# Mutations at the interface between a minibinder and Peptidase E

The binder covers a surface of Peptidase E from Flavobacteriaceae that combines β-strands, their neighbouring loops and a leucine-rich stretch near the N-terminus. Hydrophobic side chains lie there beside both acidic and basic ones. The binder itself has 76 residues, folded into two helices and three strands.

Target sequence: MKIKGLKKGLLLLLLPLLAFSTAHKFYLSVTNVQYSEKDEAVQITSRVFIDDFEDVLEERYGVYPNLATPLESETADTYIEKYLRSKLLIRIDGKQVDYKFLGKKYDNDVMVCYLEVPKIKLSKIKSIELQNEVLTDMFEEQQNVLHFKINGKKKSFVLMKDSNKGMLKL

Starting binder sequence: MSLETQIFKILRKIGSTNDFETKIKLLEELVEVQKKKDPDFEVKEIKVEYDPKTGRISIFFVKKDGEEVLVIVLRQ

Backbone model:
Amino acid sequence: MKIKGLKKGLLLLLLPLLAFSTAHKFYLSVTNVQYSEKDEAVQITSRVFIDDFEDVLEERYGVYPNLATPLESETADTYIEKYLRSKLLIRIDGKQVDYKFLGKKYDNDVMVCYLEVPKIKLSKIKSIELQNEVLTDMFEEQQNVLHFKINGKKKSFVLMKDSNKGMLKL
Amino acid sequence: MSLETQIFKILRKIGSTNDFETKIKLLEELVEVQKKKDPDFEVKEIKVEYDPKTGRISIFFVKKDGEEVLVIVLRQ
């Protein structure tokens, strides 16, 4: 079903679908993947809600990191990195590669994680794939949105527990 | 707050409300924030796909050039 523009009009065909969605906490992350010619690296930025991430660190590791507060645990980054490496996998040309956790910042109630796969020459690779299972072990409804914007190509995915991979062919 | 964080938070709001008019207003707001990132971002229509096996409702922006951008998946 297609509806032209976003103006009010005959959106009545959408009404049954949108009106039947239940109201509940919406579990979401957004990951943007780009390539830096300057750094010769695939650069990844992931946004997650601070409270969701605290919940999974507590559930999985029994730690209370106090993210984004003056009492933030000095081991917070260690557990964030450990969790990300277990749940966010990157493949280049079908082969899993390691990545660096460059750091994080907090923007309102959102944690922004910066990751990098260094020493990549874009002309020499054929595909980049992300397998993103972040928070799907904690929340069945978790959606991990994935955006590639590389070399003029754009591709987007909504990844879920049952469909957790997205690939950009170069 | 960055534009990317604004988009991220709007998406959560769209997924969290059960009010149809609010979802539409939030989708309109999302288009406007996307335009700040990319002035050529123009949506000609919204495409909605429903999967009765999973109860999933996929919402796409269809840009003027025909590109379909998956925005969000909602559940019944």

None of these binders has been made or assayed, so every structure and every effect on binding is a prediction. Each candidate is compared with the parent sequence, the best design available at that point. Mutations always refer to the binder.

## Strand 3 and helix 2

Mutating Val73 to Ala, in strand 3, makes the modelled interaction stronger. Valine rests against target Val158 and Met160, while its backbone forms a hydrogen bond with target Gln143. Alanine gives up Met160 but keeps the other contacts, and binder Leu70 now reaches target Ser156. The smaller side chain may let the strand settle more comfortably. Ala73 enters the parent sequence.

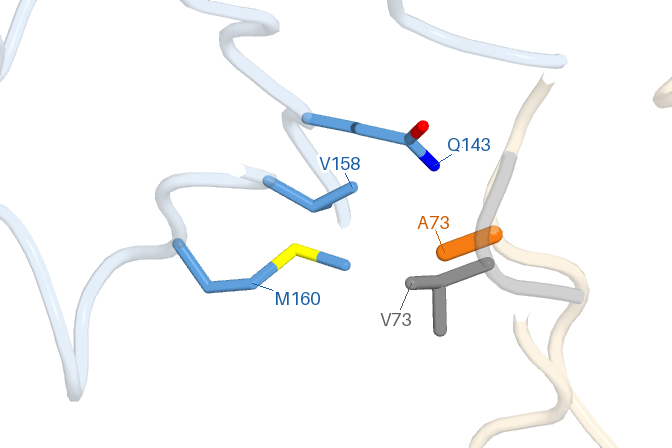
Val73 to Ala beside target Gln143, Val158 and Met160, with the old side chain in gray, the new one in orange and target residues in blue. Only one of the repeated predictions is pictured each time, with dashes for its possible hydrogen bonds; the description keeps to bonds found in a majority of the models.

With Lys23 to Gln in helix 2, the modelled interaction weakens. Lysine lies against target Leu18, whereas glutamine only grazes Leu18 and Ser21, perhaps because it has less hydrocarbon to offer a leucine. Binder Arg56 also loses target Met160 and its salt bridge to Asp162, although binder Met1 gains a contact with target Asp107. Lys23 stays.

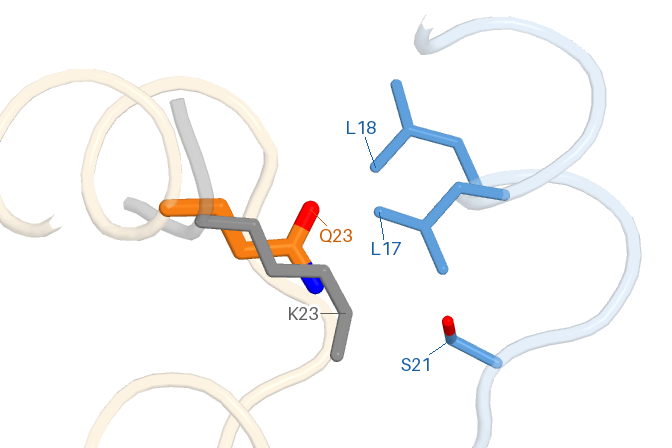
Lys23 to Gln with target Leu17, Leu18 and Ser21.

## Helix 1 and the charged residues facing it

Lys9 to Tyr, in helix 1, gives a much weaker modelled interaction. The lysine forms a hydrogen bond with target Asn108 and a salt bridge with Asp109, and it leans on Val110. The tyrosine candidate cannot be placed reliably on the target, so its contacts are unknown. A rigid, neutral ring is probably a poor substitute for a flexible cation here. The mutation is dropped.

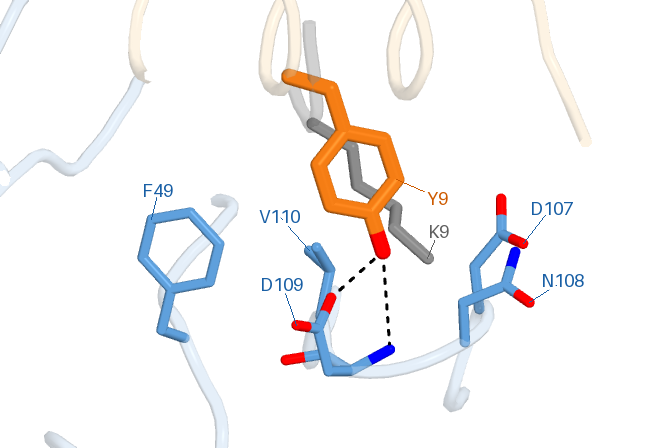
Lys9 to Tyr with target Phe49 and the segment from Asp107 to Val110.

The candidate carrying Glu4 to Asp, near the start of the same helix, has a stronger modelled interaction. Glutamate touches target Arg47 without pairing charges with it. Aspartate keeps the contact and adds a salt bridge, which suggests that the shorter side chain positions its carboxylate better. Binder Arg12 also comes to rest against target Lys25. The parent sequence now carries Asp4 and Ala73.

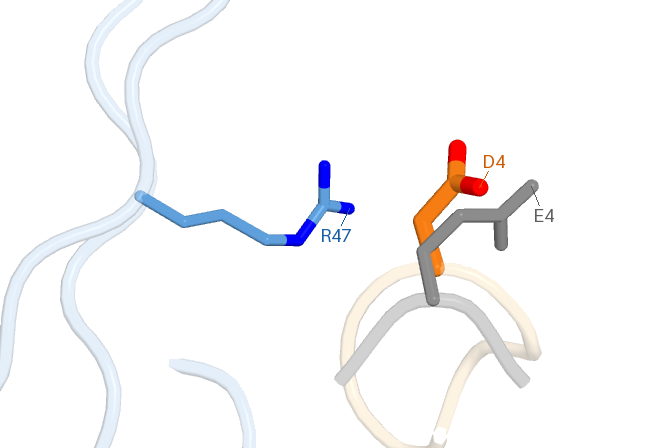
Glu4 to Asp beside target Arg47.

## The two helices and their connecting loop

Changing Asn18 to Asp, in the loop between the helices, weakens the modelled interaction sharply. Asparagine touches target Ala23, but aspartate finds no stable partner and the binder moves on the target. Binder Arg12, Phe20 and Lys23 part from target Lys25, Leu15 and Leu18, respectively. Because the two side chains are so alike in shape, the added charge or the lost amide is the likely cause. Asn18 is retained.

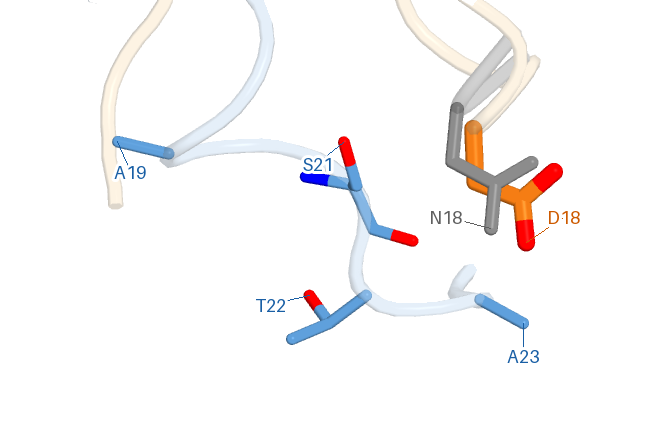
Asn18 to Asp with target Ala19, Ser21, Thr22 and Ala23.

For Ile14 to Leu in helix 1, the modelled interaction is much weaker. Neither residue makes lasting contact with the target, yet binder Arg12 loses target Lys25 and binder Leu70 loses target Phe157. Contacts at the site do not explain the result, though altered packing within the binder might. The parent sequence is unchanged.

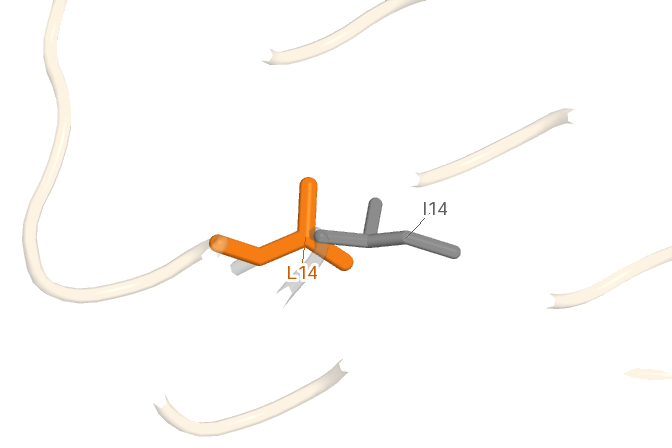
Ile14 to Leu, with the old binder superimposed on the new pose and no target residue near enough to draw.

Val31 to Ala, in helix 2, causes a large drop in the strength of the modelled interaction. This position does not engage the target before or after the mutation. The binder nevertheless changes position, losing hydrogen bonds from its Ser2 to target Arg47 and from its Lys9 to target Asn108, as well as the contact of its Lys23 with target Leu18. Valine may help hold the helices in place, and it is kept.

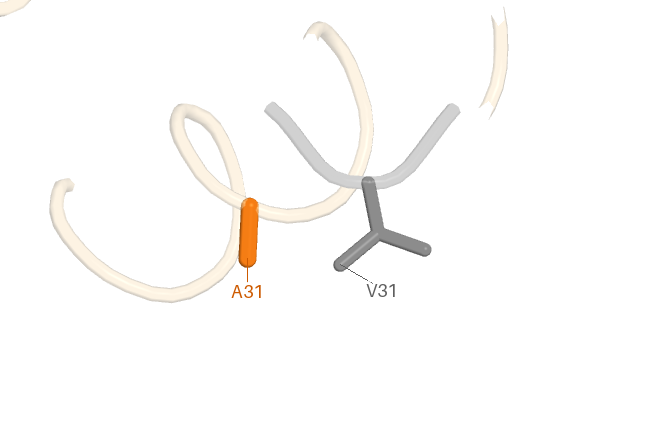
Val31 to Ala, with the old binder overlaid on the new pose and no target residue within drawing range.

Next door, Leu30 to Ala leaves the modelled interaction far weaker. Leucine has no persistent target contact, and the alanine candidate yields no trustworthy binding arrangement. Removing hydrophobic bulk could loosen the binder's core, but the interface contacts cannot confirm this. Leu30 remains.

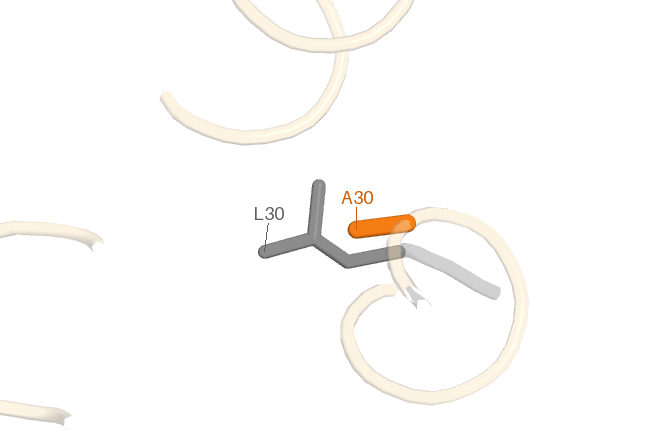
Leu30 to Ala, with no target residue close enough to appear.

## The margins of the interface

Combining Glu21 to Leu in helix 2 with Leu74 to Met in strand 3 greatly weakens the modelled interaction. Glutamate brushes target Lys8, and its replacement has no regular partner. At position 74, a faint contact with target Leu18 gives way to equally faint ones with Ser21, Phe26 and Gln143. Binder Leu70 also loses target Phe157. The effects of the two mutations cannot be separated, and neither is adopted.

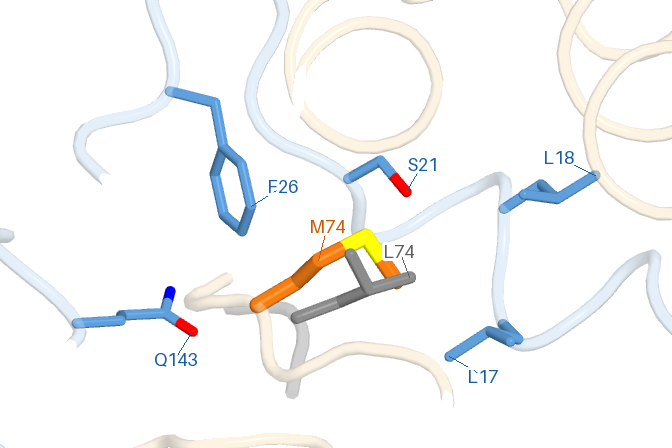
Leu74 to Met with target Leu17, Leu18, Ser21, Phe26 and Gln143.

When Asn18 is mutated to Ile in the connecting loop, the modelled interaction becomes much weaker. In place of asparagine's contact with target Ala23, isoleucine merely skims target Phe20, Ser21 and Thr22. Binder Arg12, Lys23 and Ile24 lose target Lys25, Leu18 and Leu11, respectively. Since both an acidic and a hydrophobic replacement fare poorly, the loop may rely on a small, neutral, polar side chain. Asn18 stays.

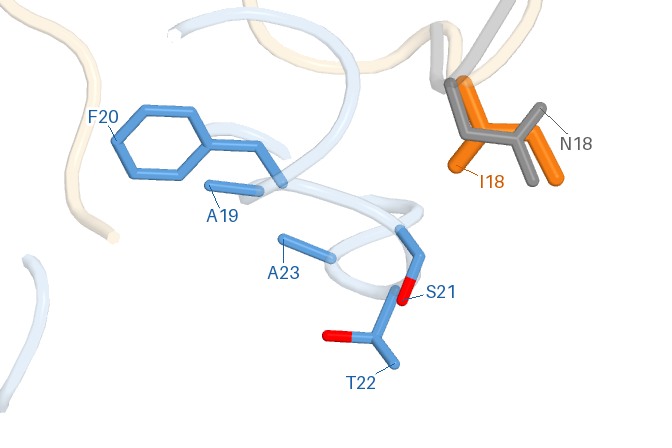
Asn18 to Ile with the target segment from Ala19 to Ala23.

A far weaker modelled interaction follows from Glu21 to Asp in helix 2. Glutamate has only its marginal contact with target Lys8, and the position of the aspartate candidate on the target is uncertain. So light a contact hardly accounts for the outcome. Aspartate's shorter reach or lower helix propensity could contribute. The parent sequence keeps Glu21.

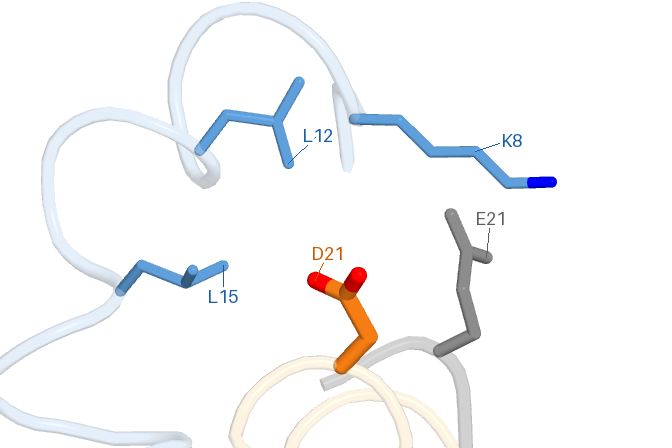
Glu21 to Asp near target Lys8, Leu12 and Leu15, with the candidate superimposed on the earlier design's pose.

Glu45 to Ile in strand 1, together with Leu74 to Asn in strand 3, makes the modelled interaction much weaker. In the parent sequence, Glu45 lies against target Lys4 and Leu74 just reaches target Leu18. The candidate has no dependable placement from which to read new contacts. One mutation removes a charge beside a lysine and the other makes a hydrophobic site polar, so either or both could be responsible. Both are discarded.

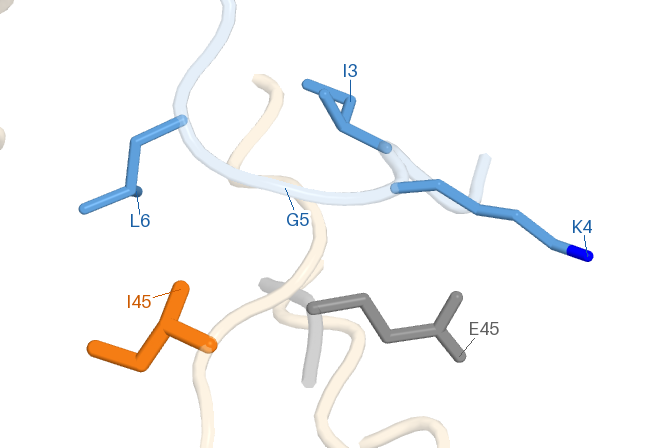
Glu45 to Ile beside target Ile3, Lys4, Gly5 and Leu6, with the candidate overlaid on the earlier design's pose.

At the binder's C-terminus, Gln76 to Leu weakens the modelled interaction greatly. Neither side chain holds a contact with the target, but the binder sits differently. Its Arg12 leaves target Lys25, and its Phe20 and Ile24 both leave target Leu11. Nothing in the local contacts accounts for the movement. Gln76 is kept.

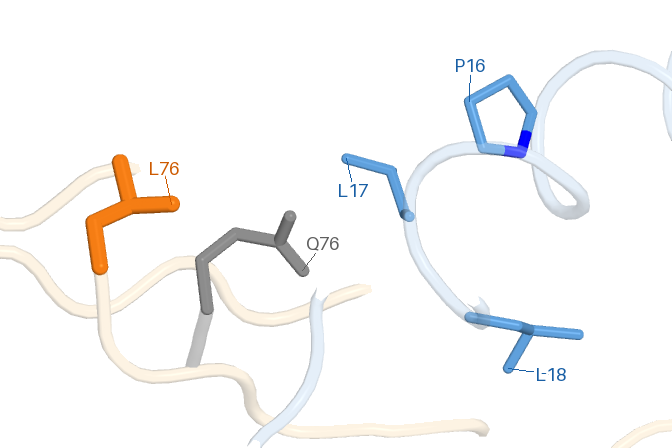
Gln76 to Leu with target Pro16, Leu17 and Leu18.

## Helix 1 and the binder's strands

Replacing Arg12 with Gln in helix 1 produces a much weaker modelled interaction. Arginine lies against target Phe49 and Lys25, despite sharing the lysine's positive charge. Glutamine removes that repulsion but retains only Phe49. Binder Lys9 also loses its hydrogen bond to target Asn108, binder Leu11 leaves target Leu28, and the backbone pairing of binder Lys44 with target Gly5 breaks. Arginine's length and charge, close to target Asp51 and Asp52, may outweigh the cost of the nearby lysine. Arg12 stays.

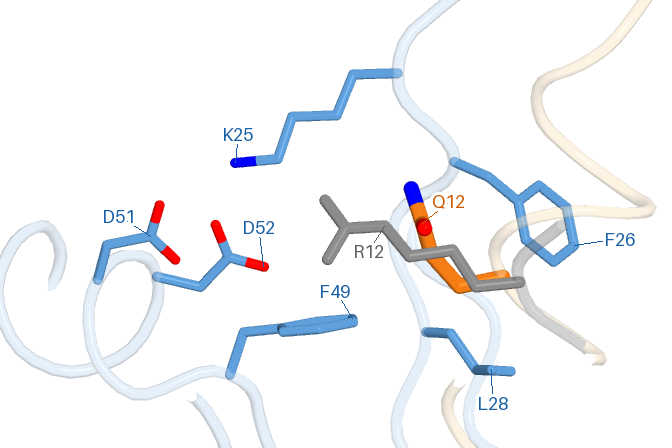
Arg12 to Gln with target Lys25, Phe26, Leu28, Phe49, Asp51 and Asp52.

In strand 3, Ala73 to Asn makes the modelled interaction far weaker. Alanine touches target Val158 and bonds through its backbone to target Gln143, whereas the asparagine candidate cannot be positioned with confidence. With alanine ahead of valine and asparagine well behind alanine, the site appears to prefer a small nonpolar residue. Ala73 remains in the parent sequence.

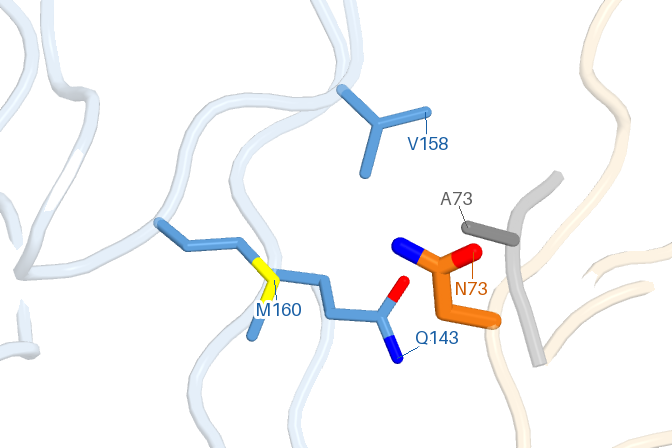
Ala73 to Asn with target Gln143, Val158 and Met160.

The paired strand 2 mutations Arg56 to Tyr and Ile57 to Ala strengthen the modelled interaction. Tyrosine preserves arginine's contact with target Met160 but not its salt bridge to Asp162, and alanine gives up isoleucine's contact with target Leu17. Binder Arg12, Ile24 and Lys44 also lose their links to target Lys25, Leu11 and Gly5, respectively, so those links seem dispensable. Aromatic rings often suit methionine, but the contacts do not explain the gain, and neither mutation can be credited alone. Both join the parent sequence.

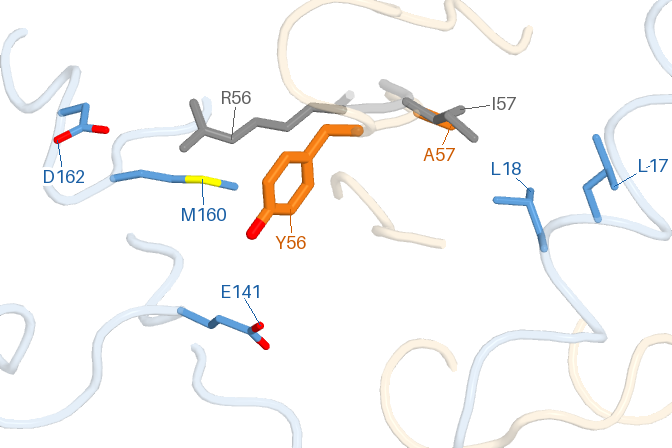
Arg56 to Tyr and Ile57 to Ala with target Leu17, Leu18, Glu141, Met160 and Asp162.

With Phe8 to Leu in helix 1, the modelled interaction is much weaker. The phenylalanine ring nestles among target Leu28, Ser29, Val30, Arg47, Val48, Phe49 and Val110. Leucine reaches all of these except Val48, but the binder is displaced. Binder Lys9 trades target Val110 for Phe49 and Asp109, and binder Met1 gains target Asp107, while binder Leu70 loses target Ser156 and Phe157. A broad, flat ring probably fills this site and sets the binder's orientation better than leucine can. Phe8 is retained.

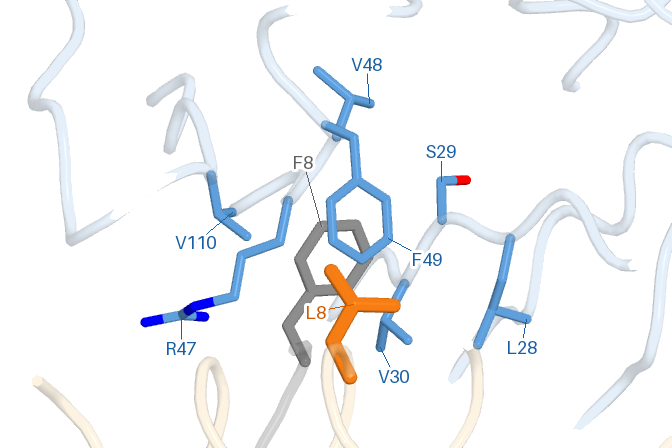
Phe8 to Leu among target Leu28, Ser29, Val30, Arg47, Val48, Phe49 and Val110.

## The resulting complex

The best design carries Glu4 to Asp, Arg56 to Tyr, Ile57 to Ala and Val73 to Ala. Its modelled interaction is far stronger than that of the starting binder, and its interface is predicted with confidence.

Final binder sequence: MSLDTQIFKILRKIGSTNDFETKIKLLEELVEVQKKKDPDFEVKEIKVEYDPKTGYASIFFVKKDGEEVLVIALRQ

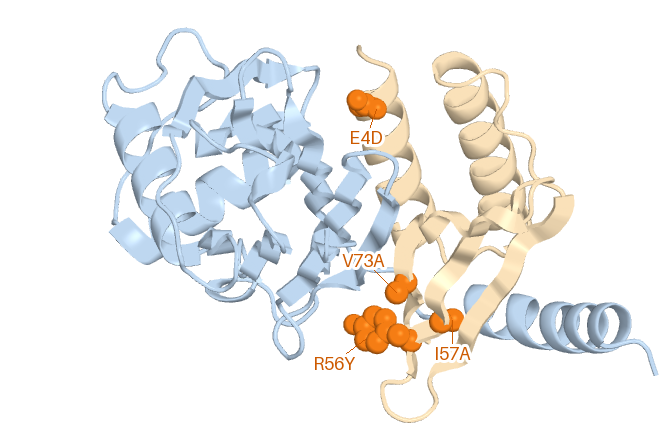
The whole final complex, with the target in pale blue, the binder in pale orange and side chains that differ from the start as orange spheres.

## What the target asks of a binder

The predictions favor an interface led by helix 1. Binder position 8 suits an aromatic ring, set between target Leu28, Val30 and Phe49, with binder Leu11 alongside. Position 4 suits a short acid that pairs with target Arg47, while binder Ser2 and Thr5 form hydrogen bonds with target Arg47 and Asp107. Positions 9 and 12 suit long basic side chains, both of which form salt bridges with target Asp109 in the final model.

Strand 3 provides a second anchor. The models favor a small nonpolar residue at binder position 73, against target Val158, with its backbone bonded to target Gln143. Nearby, binder Leu70 covers target Ser156 to Val158, binder Ile72 meets target Phe26, and binder Glu67 pairs with target Lys154. Tyr56, facing target Met160, is favored only as tried, in combination with Ala57. On helix 2, binder Phe20 and Lys23 lay their hydrocarbon against target Leu15 and Leu18.

The predictions argue against shrinking the side chain at position 8, removing the positive charge at 9 or 12, and placing a polar amide at 73. They also favor leaving binder Ile14, Asn18, Glu21, Leu30, Val31 and Gln76 as they are. These residues touch the target little or not at all, yet even conservative mutations among them greatly weaken the modelled interaction.